A minibinder against a Telluria PEP-CTERM protein

The target is a PEP-CTERM sorting domain-containing protein from the Telluria group of bacteria. The site is a set of beta strands and their flanking loops, where aromatic and aliphatic side chains lie among acidic ones. The binder is an 86-residue miniprotein. All structures and binding outcomes here are computed predictions, and none has been measured.

Target sequence: MIRFKHFLSWLTLAAALTGTCGQAAATPLYHVDIDTASLGSGPAFLELYFLGLDGAPAATAIVSSLTGALDGAADLTGTVMGTAPGPFVFGNAGGGGDLVQGIQLGGKFGFDVSFTMLPGDIGTTFGWALFDTTHYLGADGDLGNLFLQPFAPAGQQILVAAPSTRVSSLTKIPEPSTAALMLVAMLAMVAWHRQGVRRV

Starting binder: MKKFFLLASFNNGATLEELVEAIKDAPATPDGWVVEVPDGDHSKALLLAENEAVSLYVAERKGRLVFSVKNNKTGHASRVRSEEVD

Backbone model:
Amino acid sequence: MIRFKHFLSWLTLAAALTGTCGQAAATPLYHVDIDTASLGSGPAFLELYFLGLDGAPAATAIVSSLTGALDGAADLTGTVMGTAPGPFVFGNAGGGGDLVQGIQLGGKFGFDVSFTMLPGDIGTTFGWALFDTTHYLGADGDLGNLFLQPFAPAGQQILVAAPSTRVSSLTKIPEPSTAALMLVAMLAMVAWHRQGVRRV
Amino acid sequence: MKKFFLLASFNNGATLEELVEAIKDAPATPDGWVVEVPDGDHSKALLLAENEAVSLYVAERKGRLVFSVKNNKTGHASRVRSEEVD
Repeated sequence: MIRFKHFLSWLTLAAALTGTCGQAAATPLYHVDIDTASLGSGPAFLELYFLGLDGAPAATAIVSSLTGALDGAADLTGTVMGTAPGPFVFGNAGGGGDLVQGIQLGGKFGFDVSFTMLPGDIGTTFGWALFDTTHYLGADGDLGNLFLQPFAPAGQQILVAAPSTRVSSLTKIPEPSTAALMLVAMLAMVAWHRQGVRRV
Repeated sequence: MKKFFLLASFNNGATLEELVEAIKDAPATPDGWVVEVPDGDHSKALLLAENEAVSLYVAERKGRLVFSVKNNKTGHASRVRSEEVD
């Protein structure tokens, strides 16, 4: 009985790890750094948006670890839910979602973002920008964009349009190797098997 | 109606020429063009102009109007810098 429960537990963990690795390989994590030191001080806004088009397959953006000198609560419009520092979950239905966060300029800000998407022919756009009441800051519009390409092969479904500048940069966070995770699962199963056989 | 000068700065491969053709009868310069936005609620994005190549949208965010151009060949939209004019 105990051996059967332990075996099912290891099989469940291995299945979850294998499934998670397969899904994680389709949704890389990106980190955005925003340095406002060159922009002076005072109040401004950080905007994150997920722009959905008619006929696009269902997609989500998940924003987490929103950091920096945030001023008040995030102002959410459309298909977006959450509170700072995250997670914020954007959907692409109904034109998508928009997040406007008051900030105090002069320091560093950052966030992480990942995506899910169903197969299809029409992409969805994620973007970030800084602005005050009259101007975009740090660029002539968005600081950067990530374009979802549900029609592309796995591993190529995100097109990055986020040039590194004094104000904004983006880093792709490496995924765990599927082979490494499969090896961990195999070692766990071998350890379970050795334990069961030795303890007859 | 309010008028806005749009500057042609895109991350998505759309061109100024494509957008000028979508904005019929709009005055344009090498640096941008002027569009008119109807009065009303813009909490959802409003399509202002489109052709086979591009679509132009406006929405209201935090008390200001923001503009986006979609490259219709790729489906990628990008924000467009704007300034209100008299």

Each variant is made from the working design, meaning the best binder so far, and edits always refer to binder residues.

1. First comes Val66Glu with Arg81Gln; relative to the starting binder, predicted binding is essentially unchanged. Val66, on strand 5, only grazes the target's Tyr136, and glutamate finds no lasting partner. At loop position 81, glutamine keeps the arginine's contact with Tyr136 but gives up its salt bridge to target Asp140. The binder shifts and its Lys62 pairs with target Asp98, which may compensate. Neither edit is kept.

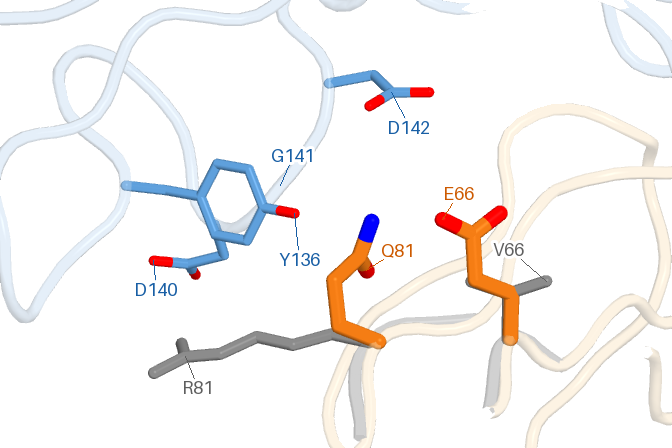
Arg81Gln and Val66Glu near target Tyr136 and Asp140, with the old binder laid onto the new pose, old side chains gray, new ones orange and target residues blue. Throughout, dashed lines are the polar contacts of just the one model drawn; only those that persist from model to model count as bonds in the text.

2. The Lys62Tyr variant shows about the same modelled binding. This loop lysine forms a salt bridge with target Asp75 and leans on Val100. Tyrosine instead lies against the target's Glu47, Val100 and Phe131 and hydrogen-bonds to Tyr136. Trading a charge pair for broader packing seems an even exchange, and the lysine stays.

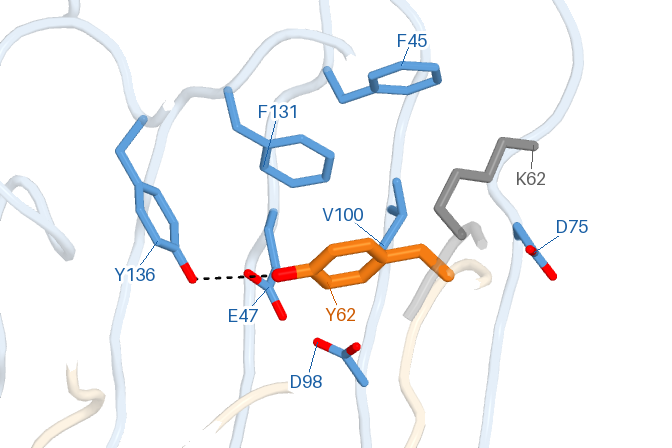
Lys62Tyr with target Glu47, Asp75, Val100, Phe131 and Tyr136.

3. Arg61Tyr plus Arg79Lys against the working design: a predicted tie. On strand 4, Arg61 pairs with target Asp98, whereas tyrosine settles on the target's Gly78, Gly94 and Gly95. On strand 6, lysine preserves the salt bridges of Arg79 to target Glu47 and Asp98. The binder moves, gaining contact with target Asp140 while losing it at Asp75, so the changes may cancel. Both edits are dropped.

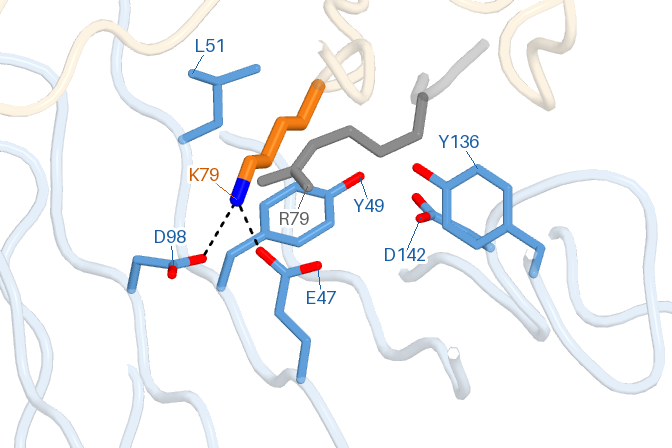
Arg79Lys with target Glu47, Tyr49, Asp98 and Asp142.

4. It would seem that Arg79Tyr leaves predicted affinity where it was. Tyrosine forfeits the salt bridges to target Glu47 and Asp98, but rests on Tyr49 and Leu51 and makes a backbone hydrogen bond with Tyr49. This mixed patch apparently accepts a ring as readily as a positive charge. Arg79 remains.

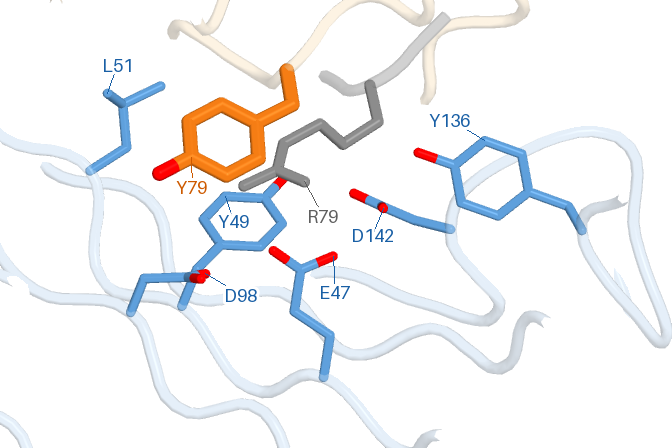
Arg79Tyr with target Glu47, Tyr49, Leu51 and Asp98.

5. Under Ser9Lys and Val66Leu, computed affinity goes up sharply. Ser9, in a loop, hardly reaches target Asp140, while the longer, positive lysine forms a salt bridge with it. Leucine replaces the valine's glancing contact at target Tyr136 with packing against Phe131. The binder's Leu7 also comes to rest on Asp140, and its Arg61 on target Thr77 and Val100. Both edits suit their surroundings, but their contributions cannot be separated. The pair enters the working design.

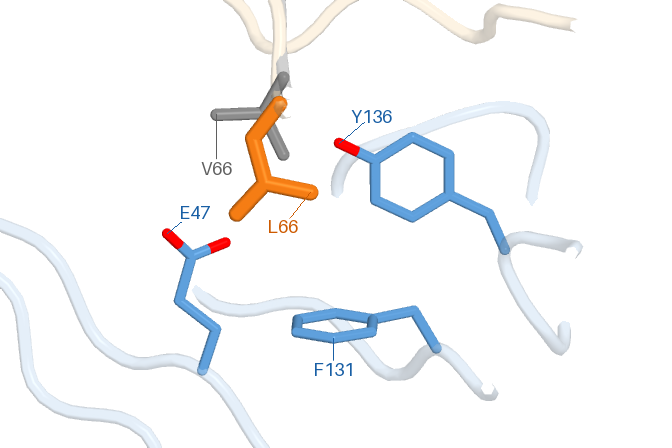
Val66Leu with target Glu47, Phe131 and Tyr136.

6. Next is Gly75Leu; relative to the working design, predicted binding deteriorates badly. This strand 6 glycine sits lightly against the target's Leu51, Leu53 and the stretch from Ile122 to Thr125. Leucine gains no firm packing there, the binder is displaced, and its Lys9 loses the salt bridge to target Asp140. There is probably too little room for a bulky side chain, and the glycine stays.

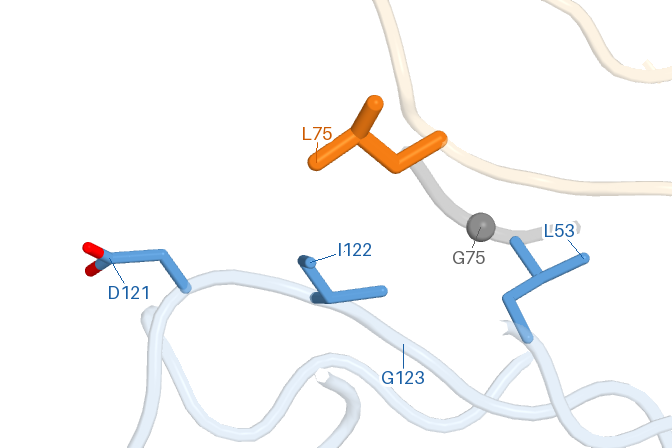
Gly75Leu with target Leu53, Asp121, Ile122 and Gly123.

7. The Leu7Lys variant shows greatly reduced binding in the model. Leu7, on strand 1, lies against target Asp140. Lysine keeps that contact and adds a salt bridge, but the binder's Lys9 loses its own bridge to the same carboxylate. The neighbouring lysines may be competing for one partner, leaving a charge unsatisfied. Leu7 is retained.

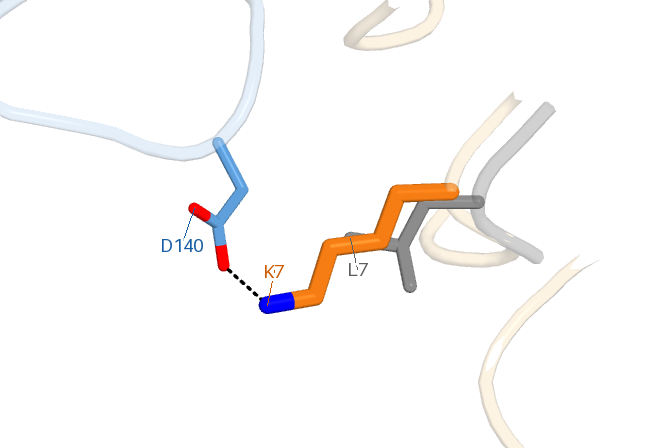
Leu7Lys beside target Asp140.

8. Thr74Met against the working design: a large predicted advantage to the working design. The main-chain hydrogen bond from this loop position to target Gly123 survives, and methionine reaches Phe151 as well. Elsewhere, however, the binder's Lys9 loses its salt bridge to target Asp140, and its Arg79 a backbone hydrogen bond with target Asp142. Those distant losses may outweigh the local gain, and the edit is set aside.

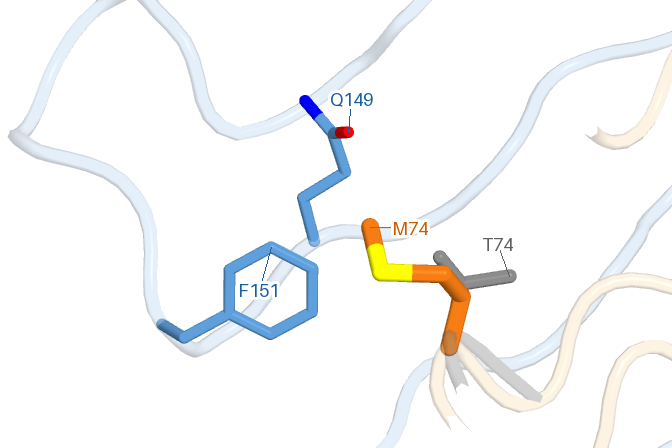
Thr74Met with target Gln149 and Phe151.

9. It would seem that Asn11Gln with Asn12Tyr leaves modelled affinity far lower. In this binder loop, Asn11 hydrogen-bonds to target Asn145 and touches Pro163, while the longer glutamine holds on to neither. Tyrosine lies on target Phe147, as Asn12 does. The binder's His76 also loses its hydrogen bond to the backbone of target Leu148. The missing polar contacts are a plausible cause, though either edit could be responsible. Both asparagines stay.

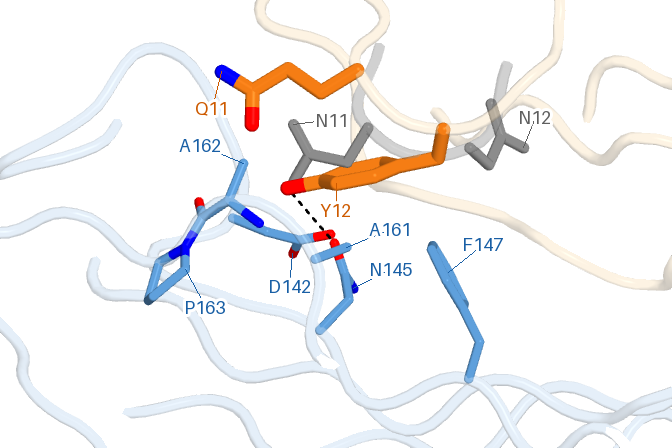
Asn11Gln and Asn12Tyr with target Asn145, Phe147 and Pro163.

10. Under His76Phe and Ser82Thr, expected affinity goes down steeply. On strand 6, phenylalanine keeps the histidine's packing against target Gly123 and Phe147 and adds Gln149, but its ring cannot hydrogen-bond to the Leu148 backbone. On strand 7, threonine loses the serine's faint contact with target Thr134. The lost hydrogen bond is the likelier explanation, although the edits are not tested apart. Neither is kept.

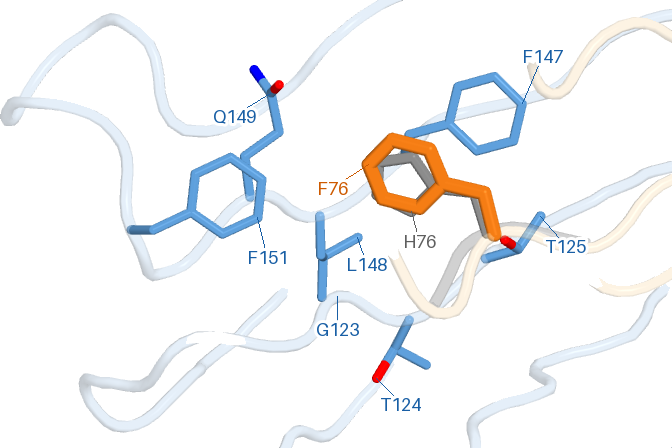
His76Phe with target Gly123, Phe147, Leu148 and Gln149.

11. For Ser78Asn, predicted binding deteriorates relative to the working design. This strand 6 serine only brushes target Tyr49 and Asp142, and asparagine adds nothing more than a similarly light touch on Asn145. Next door, the binder's Ala77 comes away from target Leu51, suggesting that the larger side chain disturbs how the strand sits. Ser78 remains.

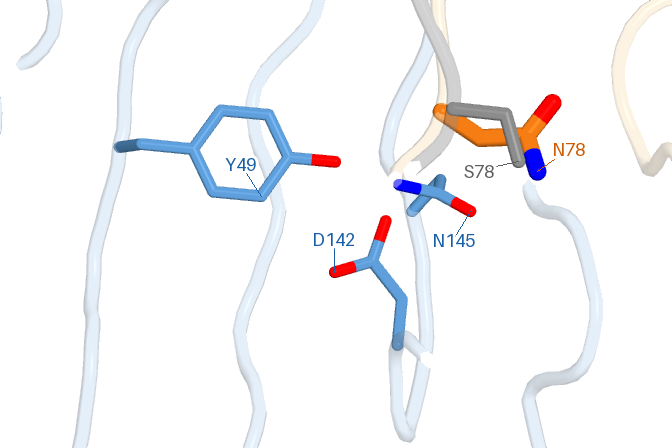
Ser78Asn with target Tyr49, Asp142 and Asn145.

12. The Arg64Ile variant shows essentially unchanged computed binding. Arg64, on strand 5, runs along the target loop from Thr133 to Tyr136. Isoleucine covers the target's Phe131, Thr134 and His135, while the binder's Leu66 takes up contact with Tyr136. The position appears to supply packing more than charge. The arginine stays.

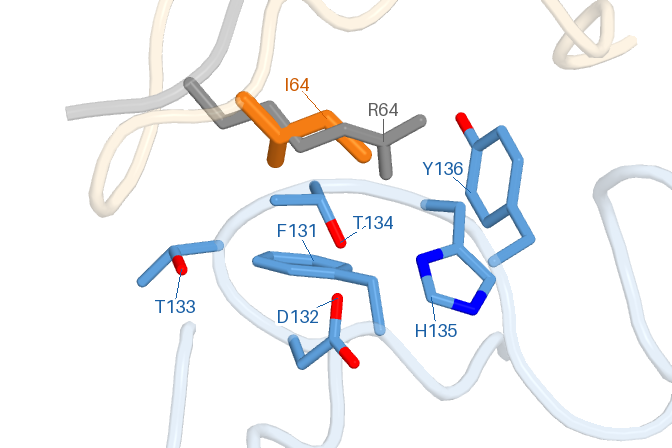
Arg64Ile with the target segment from Phe131 to Tyr136.

13. Lys70Phe against the working design: the predicted advantage goes to the variant. This strand 5 lysine hydrogen-bonds to the backbone of target Gly52 and touches Leu53. Phenylalanine gives up the hydrogen bond and spreads across Leu51, Gly52 and Leu53. A flat, nonpolar ring probably covers these leucines better than a flexible, charged chain can. The edit is carried forward.

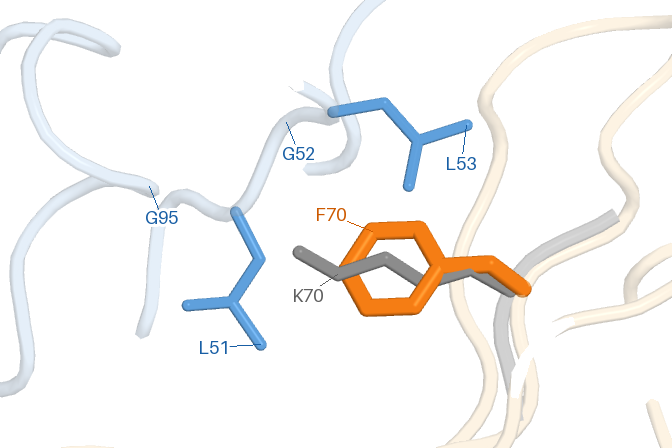
Lys70Phe with target Leu51, Gly52 and Leu53.

14. It would seem that Trp33Leu leaves predicted affinity higher. Position 33 lies on strand 2, and neither tryptophan nor leucine makes a persistent contact with the target, so the interface does not explain the gain. An effect on the binder's own fold is possible, but that is conjecture. Leu33 joins the working design.

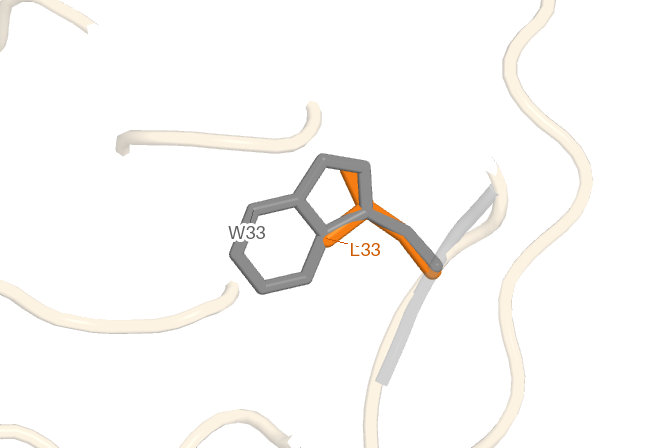
Trp33Leu, with no target residue near enough to be drawn.

15. Under Lys62Arg, modelled affinity holds steady. Both side chains form a salt bridge with target Asp75 and lie against Phe45 and Val100. Arginine adds a hydrogen bond to the Val100 backbone without evident benefit, perhaps because lysine already supplies the useful charge and reach. Lys62 is retained.

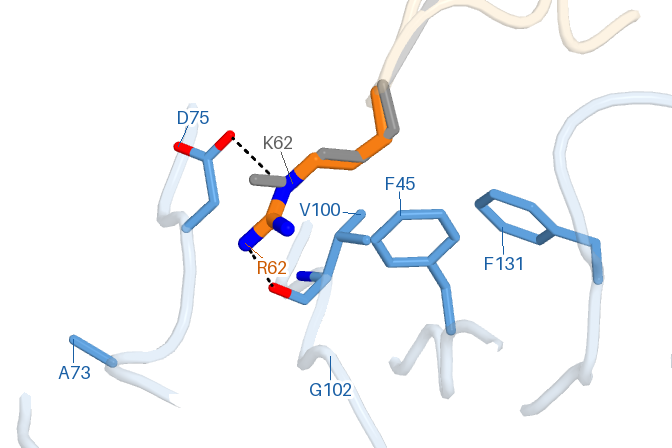
Lys62Arg with target Phe45, Asp75 and Val100.

16. With Ser43Asn, predicted binding stays much as in the working design. Serine and asparagine alike only skim target Thr77 from this binder loop. Swapping small polar side chains at so marginal a contact seems to matter little, and the edit is not taken up.

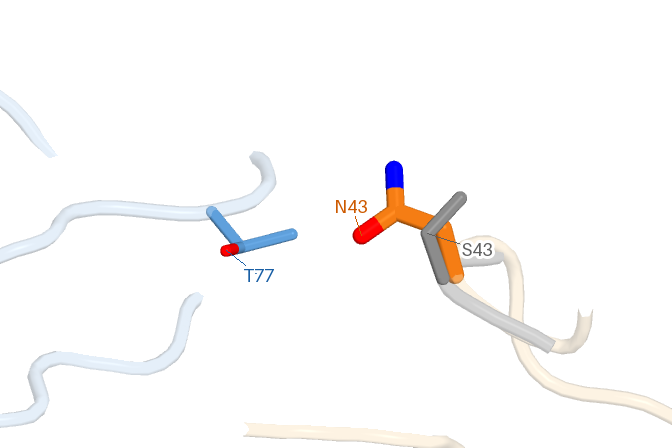
Ser43Asn beside target Thr77.

17. The variant combining Thr74Tyr and Val80Ala shows about the same computed binding. Tyrosine keeps the main-chain hydrogen bond to target Gly123 and adds packing on Phe151, while loop position 80 only grazes target Tyr136 with either side chain. Methionine at position 74 reaches Phe151 too, so that contact seems neither sufficient for a gain nor the cause of the earlier loss, though the other edits blur the comparison. Neither edit is kept.

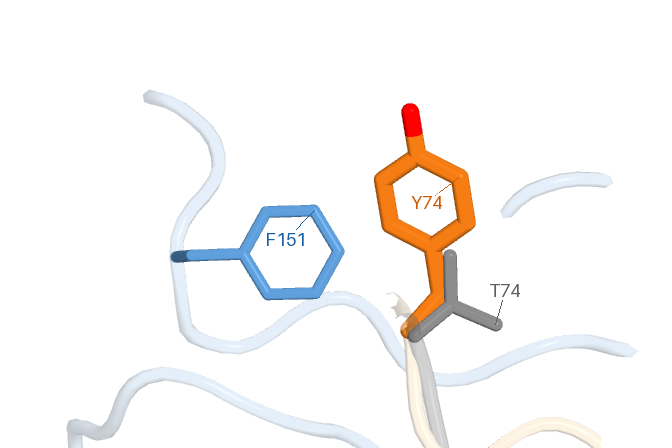
Thr74Tyr beside target Phe151.

18. Arg64Val plus Ser68Phe against the working design: a tie in predicted binding. Valine touches target Phe131 and Thr133 but lacks the arginine's hydrogen bond to the His135 backbone. Further along strand 5, phenylalanine turns the serine's slight contact with target Leu51 into real packing. The binder's Arg79 meanwhile loses its salt bridge to target Asp98. Gains and losses may balance, and the working design stands.

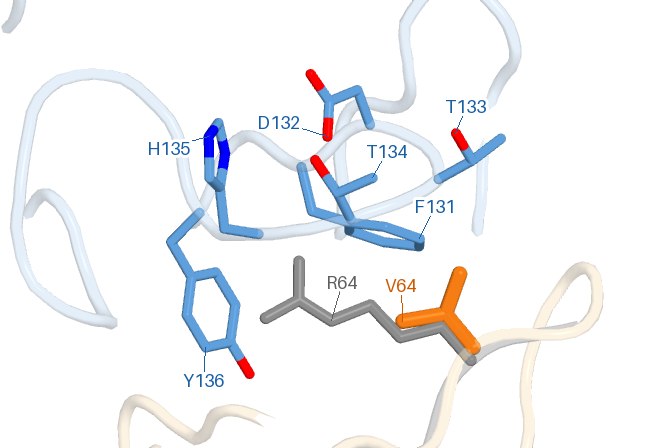
Arg64Val with target Phe131, Thr133, His135 and Tyr136.

The best design overall is variant 14, which carries Ser9Lys, Trp33Leu, Val66Leu and Lys70Phe. It is predicted to bind far better than the starting binder, and its interface is modelled with confidence.

Final binder: MKKFFLLAKFNNGATLEELVEAIKDAPATPDGLVVEVPDGDHSKALLLAENEAVSLYVAERKGRLLFSVFNNKTGHASRVRSEEVD

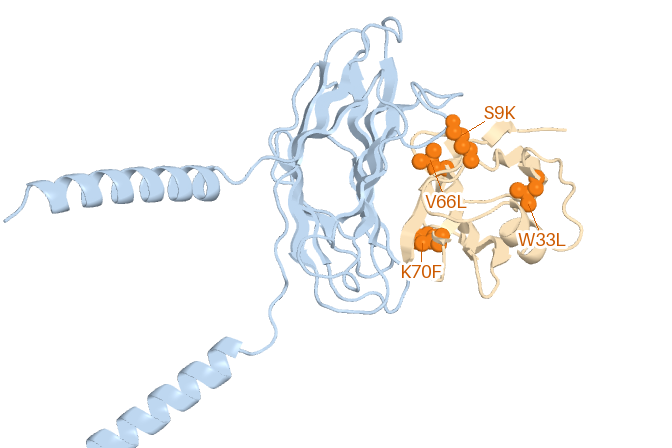
The whole final complex, with the target pale blue, the binder pale orange and the side chains that differ from the start as orange spheres.

Against this target, the predictions favor positive side chains at the carboxylates and nonpolar ones on the hydrophobic patches. The binder's Lys9 and Arg81 pair with target Asp140, Lys62 with target Asp75, Arg61 with target Asp98, and Arg79 with target Glu47 and Asp98. Leucine at binder position 66, favored together with Lys9, covers target Phe131, and phenylalanine at 70 covers target Leu51 to Leu53. Leucine is also preferred to tryptophan at 33, for reasons the contacts do not reveal. There is latitude at binder positions 62 and 79, which accept tyrosine, and at 64, which accepts a branched aliphatic side chain.

The predictions also favor keeping the binder's Asn11 and His76, with their hydrogen bonds to target Asn145 and Leu148, although the evidence for each comes from paired edits. They argue against added bulk at the binder's Gly75 and Ser78, methionine at 74, and a lysine at 7 alongside Lys9. Several of the poorest variants lose the salt bridge from Lys9 to target Asp140, so any new contact should be weighed against what it disturbs elsewhere in the interface.